Biochemist: This site on an Actinomycetes right-handed beta helix region mixes exposed hydrophobic side chains with charged and polar ones. How can a minibinder cover the greasy parts without stranding the polar groups away from water?

The target sequence is: MRPHTPVPLTLAVLCAATLAGPAAAAEPAAAGEVVYTVDSTADLPAARRGSGECRTAAGTCTLRAAVQASNVRPGRIALPEGRFVLTVRPNPALAITPIPDASAGNLAVVRPTTITGAGAGRTVVDANGIDRAFTTTANTTISDLTITGGVTRKRELLFITAGGGVLNSARLTLRRVEVRGNRADYGGGIFNLPGSDLTIEDSVVAGNEAGEAGGIRFDWSGTVRGTRIEGNRAVNPHRITHPASLGGRGGGIDLRGPGPLTIVGSTITGNSATDGGAGINAAPAYLDSVAPPNGGFPLSLVVLRDSTVTGNTGSTDCARAFSWFQVSGGDVDRSCRAGTSGAARPG

The starting binder is: MKDYKKLIKKLQKKLSDEELEILLFMLQKIMYKVELASEDGKIDEETKEKFREAFEKILEKIAKGELNYEEAIKILSNIENVDKIIDFFKKF

Computed backbone of the complex, before any changes:
């Protein structure tokens, strides 16, 4: 009878081997996956455009060169900790038809790419006030880094700006990121174009500023999970005669389209807006453009689950026109609950 | 390279600055998908040039009031792949 046997050394060794292995910091790529290992914080373009090689004239692999390389041979970009300050100024001669180019200005991602840093605050992509940080036009995942210093600028041919940190026109996934201290006319942190989708998880969107949508502008669908959206500002210094178009709305979030926008386990606090929805604003983009032929009226849908929407200032926590807020759990302000103006309550 | 400054000025008379910027980004997204399809050997250079011409026609129709912003965005938002893009632009 052996009612108690000491833990076999084999089990203890197996557990210690898995915990003590440093291989987790340098896991090799999966078979067939291209990996661009960034080895310099300098902002330099690839020496040979179109080669698919992450190599600058200095012989280094920079973030910019890695994005250019991944735009030829889609892959994974691995960033070490460090501050990646963008210094290659945008080309103001770009027209409405030019192919997006990561060789200058913002980091334009045009083929499926994964970008992974060493952790928010430890890997910092700083757009340095010269452009937005990223434009994403293909399915992209960005994780474990900070996006800051994005300032969208009027170009010679364009008069407004969108997406201070990120301008997204595809399926974008952000995980464990900080999007902070970015500025634009629309979507200070992030702007999601019609037809796009954003998933943001375990992240922080903070201290971004815009005329509309201080933190995040959604013109389509998205998911916000486990994320703090705080201290973002929507400020409209010009109260122009078109109140549905631009108006200091959506300090944290502005949904201007159908959604669904699903917010789960998240906090939207301390944001501000001058004209409504200091936490969340939701409305269709244009009533005529979203109305079905038989006169029905599609609604913007916001789903709030187990989330906090309180303590937003300058206006109500939520504002809406022809939109539904479906709320379950959490601590949400009364302005965010169903049964208010403009929309039939789902049964 | 065409002189898009004149066309942009005309569009500004029909569109808000927000509408114009969104429209231009949407068209740029689609043109970029067309360029990638060309690089992948799925379309030839003649077809690519027809897309460029169709983009210009869309912008000109909006500038003339023959196509409004909402109609354009609805169409552009529902184009999911290069084959649907090709089918759509054959009409222009």
């Amino acid at each position: 009878m052996r009612p108690h046997t000491p833990v076999p050394l084999t089990l203890a060794v197996l557990c210690a081997a898995t915990l003590a292995g440093p291989a987790a910091a340098a896991e090799p790529a999966a078979a067939g996956e291209v990996v661009y290992t960034v080895d310099s914080t300098a902002d330099l373009p690839a020496a040979r455009r179109g080669s698919g090689e992450c190599r600058t004239a200095a012989g280094t692999c920079t973030l910019r060169a890695a994005v250019q390389a991944s735009n030829v041979r889609p892959g994974r970009i691995a960033l070490p900790e460090g501050r990646f300050v963008l210094t290659v100024r945008p080309n103001p001669a770009l027209a409405i038809t030019p192919i997006p180019d990561a060789s200058a200005g913002n980091l334009a991602v045009v083929r499926p790419t994964t970008i992974t840093g060493a952790g928010a605050g430890r890997t910092v992509v700083d757009a340095n006030g010269i452009d937005r940080a990223f434009t994403t036009t293909a399915n992209t995942t960005i994780s474990d880094l900070t996006i800051t210093g994005g300032v969208t600028r009027k170009r010679e041919l364009l008069f407004i700006t969108a997406g201070g940190g990120v301008l997204n026109s595809a399926r974008l996934t952000l995980r464990r990121v900080e999007v902070r201290g970015n500025r634009a006319d629309y979507g200070g942190g992030i702007f999601n174009l019609p037809g796009s989708d954003l998933t943001i998880e375990d992240s922080v969107v903070a201290g971004n500023e815009a005329g509309e949508a201080g933190g995040i502008r959604f013109d389509w669908s998205g998911t916000v999970r486990g994320t703090r959206i705080e201290g973002n500002r929507a400020v409209n210094p010009h109260r122009i005669t078109h109140p549905a178009s631009l108006g200091g709305r959506g300090g944290g979030i502005d949904l201007r389209g159908p959604g669904p926008l699903t917010i789960v386990g998240s906090t939207i606090t301390g944001n501000s807006a001058t004209d409504g929805g200091a936490g969340i604003n939701a409305a269709p983009a244009y009533l005529d453009s979203v109305a079905p032929p038989n006169g029905g009226f599609p609604l913007s849908l916001v789903v709030l689950r187990d989330s906090t929407v309180t303590g937003n200032t300058g206006s109500t926590d939520c504002a809406r026109a022809f939109s539904w807020f479906q709320v379950s759990g959490g601590d949400v302000d009364r302005s965010c609950r169903a049964g208010t103006s403009g929309a039939a309550r789902p049964g | 390279m065409k002189d898009y400054k004149k066309l942009i000025k005309k569009l500004q008379k029909k569109l808000s600055d927000e509408e114009l910027e969104i429209l231009l980004f949407m068209l740029q997204k689609i043109m970029y998908k067309v360029e990638l399809a060309s690089e992948d050997g799925k379309i030839d250079e003649e077809t690519k040039e027809k897309f460029r011409e169709a983009f210009e026609k869309i912008l000109e129709k909006i500038a003339k009031g023959e196509l409004n912003y909402e109609e354009a965005i609805k169409i552009l938002s529902n184009i999911e792949n290069v084959d649907k893009i090709i089918d759509f632009f054959k009409k222009f």

Structural biologist: We can ask that of each replacement, comparing it with the best binder so far, the working design. All structures and binding changes here are computed, not measured.

Biochemist: Take K to R at position 74, in binder helix 4, where the lysine has no stable target contact. What happens to predicted affinity?

Structural biologist: It holds about steady, so we keep the starting binder. R74 grazes target Y286 and P292, while the pose shifts and binder Y69 leaves Y286. The gain and loss may offset each other.

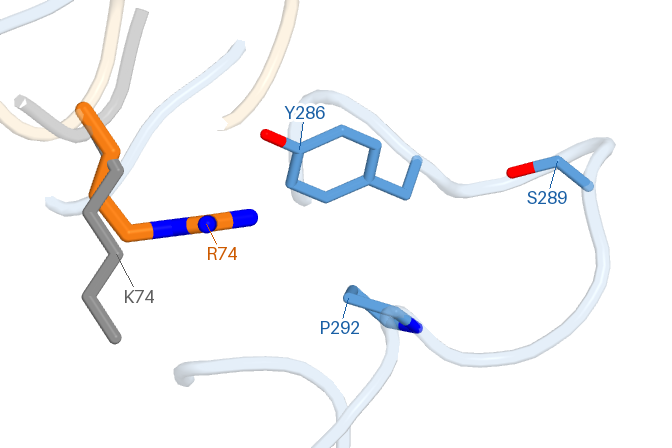
K to R at position 74, with the old side chain gray, the new one orange, and target Y286, S289 and P292 blue. Throughout, dashed lines are the polar contacts of just the one model drawn; the text counts only contacts that most of the models share.

Biochemist: Binder L36, in helix 2, rests against target R111. Does L to W at position 36 impair binding?

Structural biologist: Yes, predicted binding is impaired, and leucine stays. No reliable pose emerges, so it is only an inference that the indole is too bulky here.

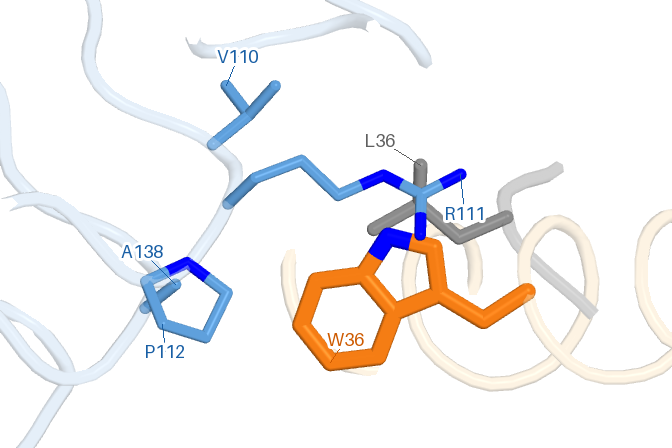
L to W at position 36, with target V110, R111, P112 and A138.

Biochemist: In helix 1, binder Y4 lies against target I96 and T97. Does Y to F at position 4 make a better binder?

Structural biologist: No, it is predicted to be much the same, and we keep tyrosine. F4 lacks the hydroxyl and makes no lasting contact, which suggests that the original packing contributes little.

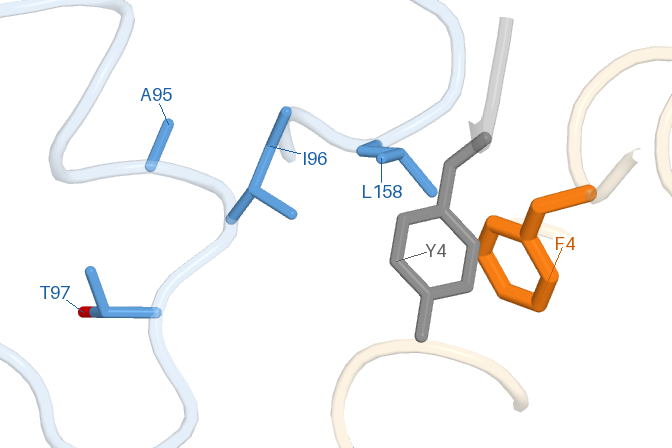
Y to F at position 4, with target A95, I96, T97 and L158.

Biochemist: The next design pairs Q to E at position 12, in helix 1, with E to S at position 70, in helix 4. The old residues touch target F159 and Y286, respectively. How does predicted affinity change?

Structural biologist: It rises, and this becomes the working design. Neither new residue keeps a steady contact, so the contacts don't explain the gain, and neither replacement can be credited alone.

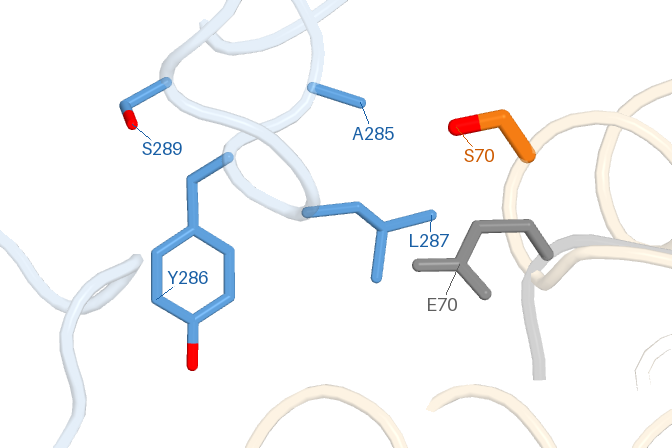
E to S at position 70, with target A285, Y286, L287 and S289.

Biochemist: In helix 2, binder M26 meets target P194, and binder E35 meets target P98 and I99. Do M to L at position 26 and E to G at position 35 impair binding?

Structural biologist: Yes, severely in the prediction, so both are dropped. The model cannot place this binder with confidence. Branched leucine may fit less well than flexible methionine, or glycine may cost packing and loosen the helix; this design can't separate the two.

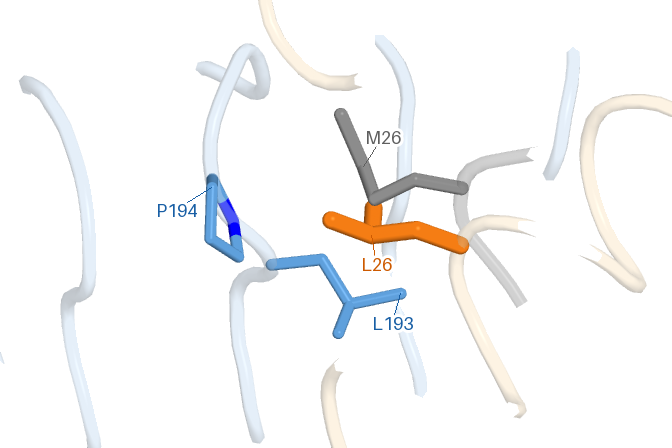
M to L at position 26, with target L193 and P194.

Biochemist: Binder D40, also in helix 2, forms a salt bridge with target R111. Does D to W at position 40 make a better binder?

Structural biologist: No, a far worse one by prediction, and aspartate stays. There is no trustworthy pose to inspect, but tryptophan cannot form that salt bridge, so the lost charge is a plausible cause, perhaps compounded by bulk.

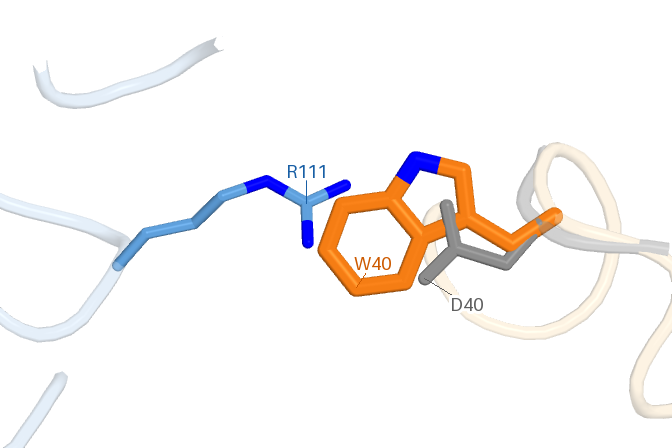
D to W at position 40, overlaid on the earlier design's pose, with target R111.

Biochemist: Return to K to R at position 74, now alongside binder E12 and S70. The lysine still has no regular partner on the target. What does predicted affinity do?

Structural biologist: It rises, and R74 joins the working design. Arginine has no regular partner either, so the contacts offer no explanation. Since this replacement is about neutral in the starting binder, its effect may depend on the surrounding sequence.

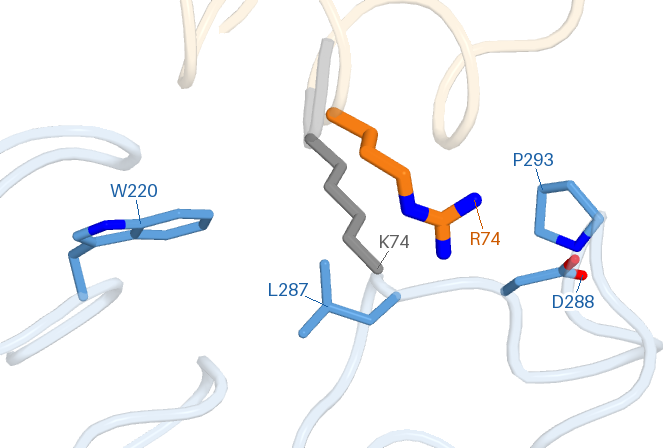
K to R at position 74, with target W220, L287, D288 and P293.

Biochemist: Binder I30, in helix 2, makes no consistent target contact. Does I to G at position 30 impair binding?

Structural biologist: No, it improves predicted binding, and we carry it forward. G30 makes no consistent contact either, but the pose shifts. Binder I8 now meets target L157, and binder K29 meets target T137. Meanwhile, binder S16 and S77 lose their packing against target H242 and W220, respectively, and binder E18 approaches the like-charged target D219. Glycine usually destabilizes a helix, but removing this side chain may let the binder settle more favorably overall.

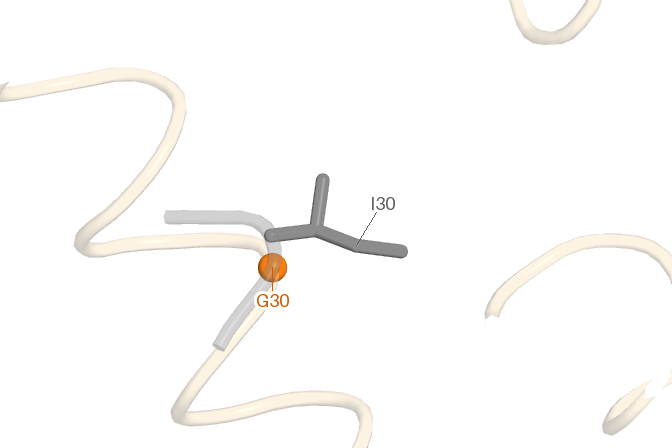
I to G at position 30, with no target residue near enough to be drawn.

Biochemist: Binder E21, in helix 2, hydrogen-bonds to target T161, including its backbone. Binder S77, in helix 4, only brushes target P194, G195 and W220. Do E to Q at position 21 and S to A at position 77 make a better binder?

Structural biologist: Yes, the model says they do, and both enter the working design. Q21 keeps the hydrogen bonds and adds packing against target I160, while A77 sits against target W220. Binder E18 is also no longer close to target D219. A neutral amide and a methyl group probably suit these hydrophobic neighbors, though their separate contributions are unknown.

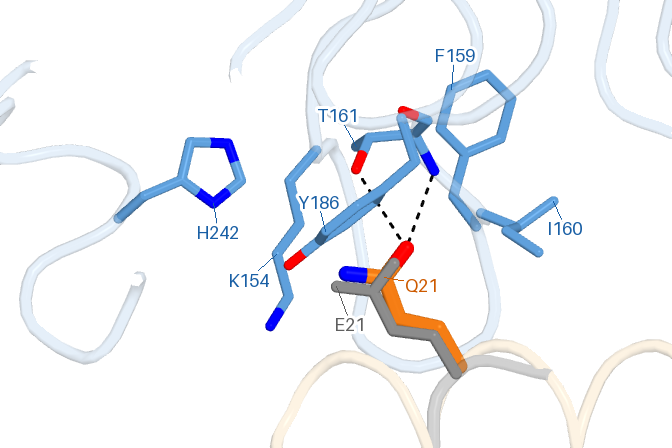
E to Q at position 21, with target residues including F159, I160, T161 and Y186.

Biochemist: Binder L36 now nestles against target I99 and V110. Describe the change in predicted affinity from L to Y at position 36.

Structural biologist: Predicted affinity falls, so leucine remains. Y36 keeps both contacts and reaches target R111 too, but the pose shifts and binder K29 loses a hydrogen bond to target S169. As with tryptophan, a large ring may be hard to accommodate without disturbing the rest of the helix.

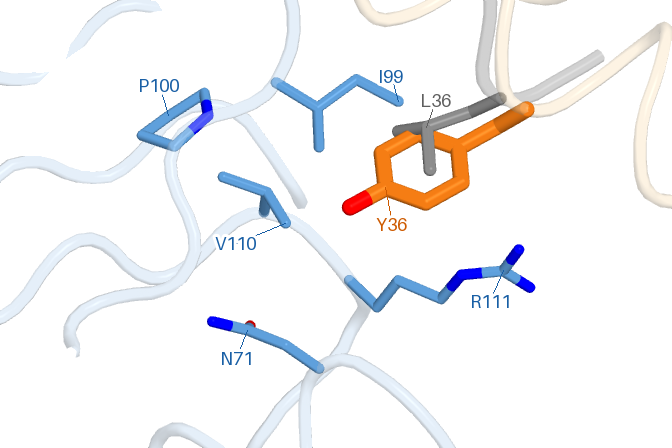
L to Y at position 36, with target residues including I99, V110 and R111.

Biochemist: Another design combines D to T at position 17 with L to D at position 36, both in helix 2. D17 has no stable contact, while L36 touches target I99 and V110. Does the pair impair binding?

Structural biologist: Yes, computed binding weakens, and neither is kept. T17 skims target Y186. D36 forms a salt bridge with target R111, but binder D40 loses its own, and binder Y32 and E35 come off target I99. The design seems to trade one bridge for another while giving up hydrophobic packing, although T17 could share the blame.

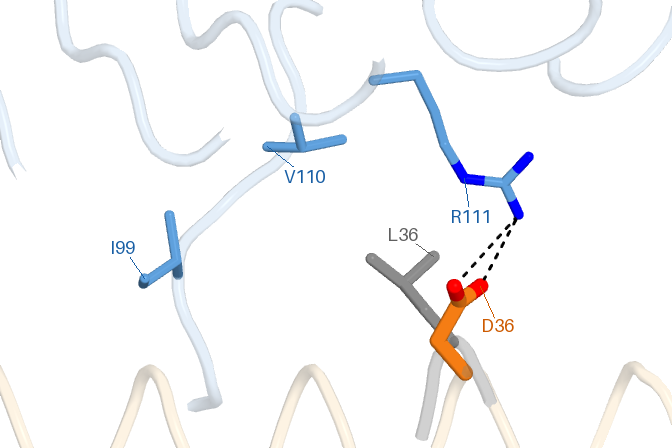
L to D at position 36, with target I99, V110 and R111.

Biochemist: Binder I8, in helix 1, leans on target L157, and binder D40 pairs with target R111. Do I to L at position 8 and D to N at position 40 make a better binder?

Structural biologist: No, a worse one in the model, so the working design stands. L8 still meets L157, but N40 only grazes R111. The pose shifts, and binder K29 loses a hydrogen bond to target S169. Lost charge would fit both this result and the tryptophan at position 40, but an effect of L8 can't be excluded.

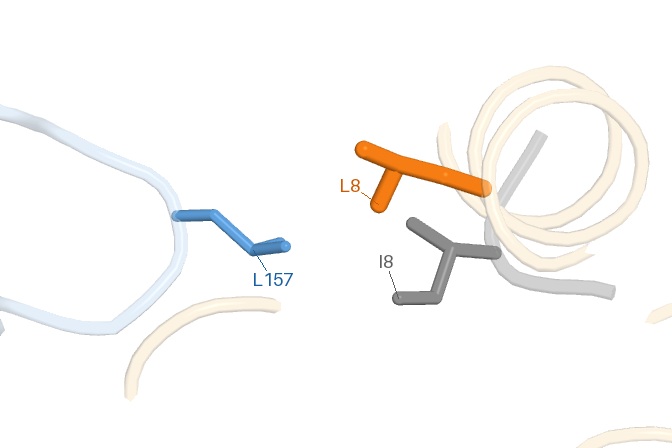
I to L at position 8, with target L157.

Biochemist: Consider I to V at position 62, in helix 3, with N to S at position 68, in a loop. I62 has no persistent contact, and N68 lightly touches target V290. How does predicted affinity respond?

Structural biologist: It stays about level, and neither replacement is adopted. V62 also lacks a persistent contact, and S68 just reaches target D288. Both positions appear peripheral to the interface.

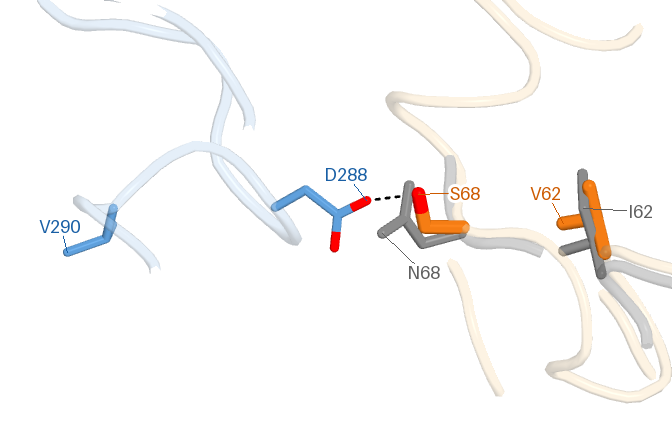
N to S at position 68 and I to V at position 62, with target D288 and V290.

Biochemist: Binder E18, in helix 2, lies against target Y186 and forms a salt bridge with target R217, but is close to the like-charged target E212. Binder I73, in helix 4, touches target P194. Do E to A at position 18 and I to F at position 73 impair binding?

Structural biologist: Yes, predicted binding is greatly impaired, and both are discarded. A18 still touches Y186 and hydrogen-bonds to it through the binder backbone, and F73 still meets P194, but the salt bridge is gone. In the shifted pose, binder Y4 and I8 reach target I96, and binder D17 reaches Y186. However, binder I8 leaves target L157, binder M26 leaves P194, and binder K29 loses a hydrogen bond to target S169. The bridge may be worth more than the nearby repulsion costs, or the larger ring may displace the binder.

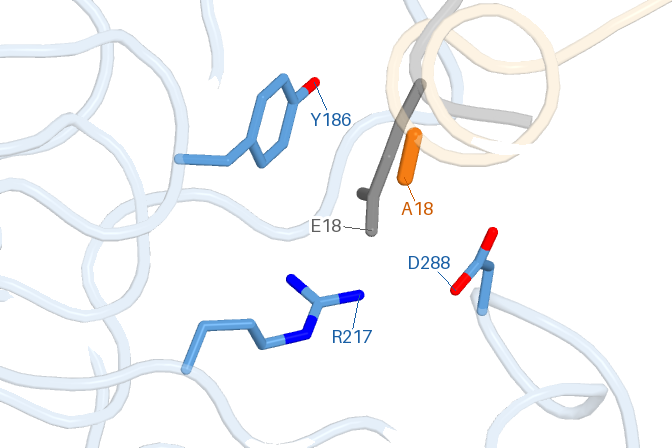
E to A at position 18, with target Y186, R217 and D288.

Biochemist: Which design comes out best overall?

Structural biologist: The one carrying E12, Q21, G30, S70, R74 and A77. Its predicted binding is far better than the starting binder's, and its interface is modelled with confidence.

Its sequence is: MKDYKKLIKKLEKKLSDEELQILLFMLQKGMYKVELASEDGKIDEETKEKFREAFEKILEKIAKGELNYSEAIRILANIENVDKIIDFFKKF

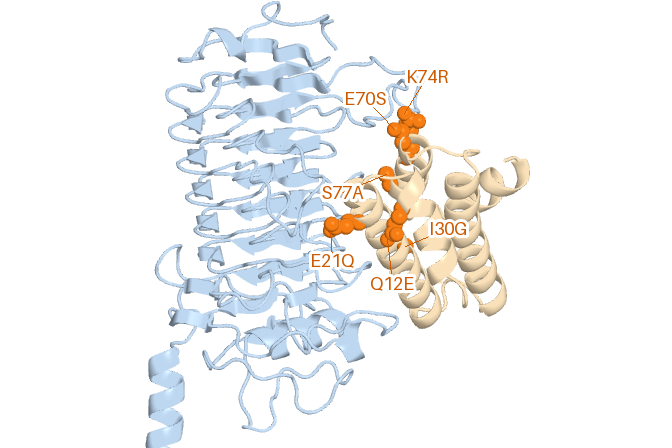
The final complex, with the target pale blue, the binder pale orange, and side chains that differ from the start as orange spheres.

Biochemist: So what does this target want from a binder?

Structural biologist: The predictions favor an interface carried by helix 2, with a hydrophobic center. Binder I22, F25 and M26 cover the patch around target L167, F191, L193 and P194, while binder Y32, E35 and L36 cover the region around target I99 and V110. The roles of I22, F25 and Y32 rest on contacts alone, since none is replaced. At position 36, a medium aliphatic side chain fares best.

Around that center, they favor acids at binder positions 18 and 40, facing target R217 and R111, along with hydrogen bonds from binder Q21 to target T161 and from binder K29 to target S169. Binder I8, I73 and a small A77 add nonpolar support from the flanking helices. Glycine at 30 and arginine at 74 are favored in this sequence despite lacking steady contacts.

They argue against large aromatics at 36 or 40. Less certainly, because the replacements come in pairs, they also disfavor aspartate at 36, asparagine at 40, leucine at 26 with glycine at 35, and alanine at 18 with phenylalanine at 73. An added contact is best judged by what the rest of the interface gives up for it.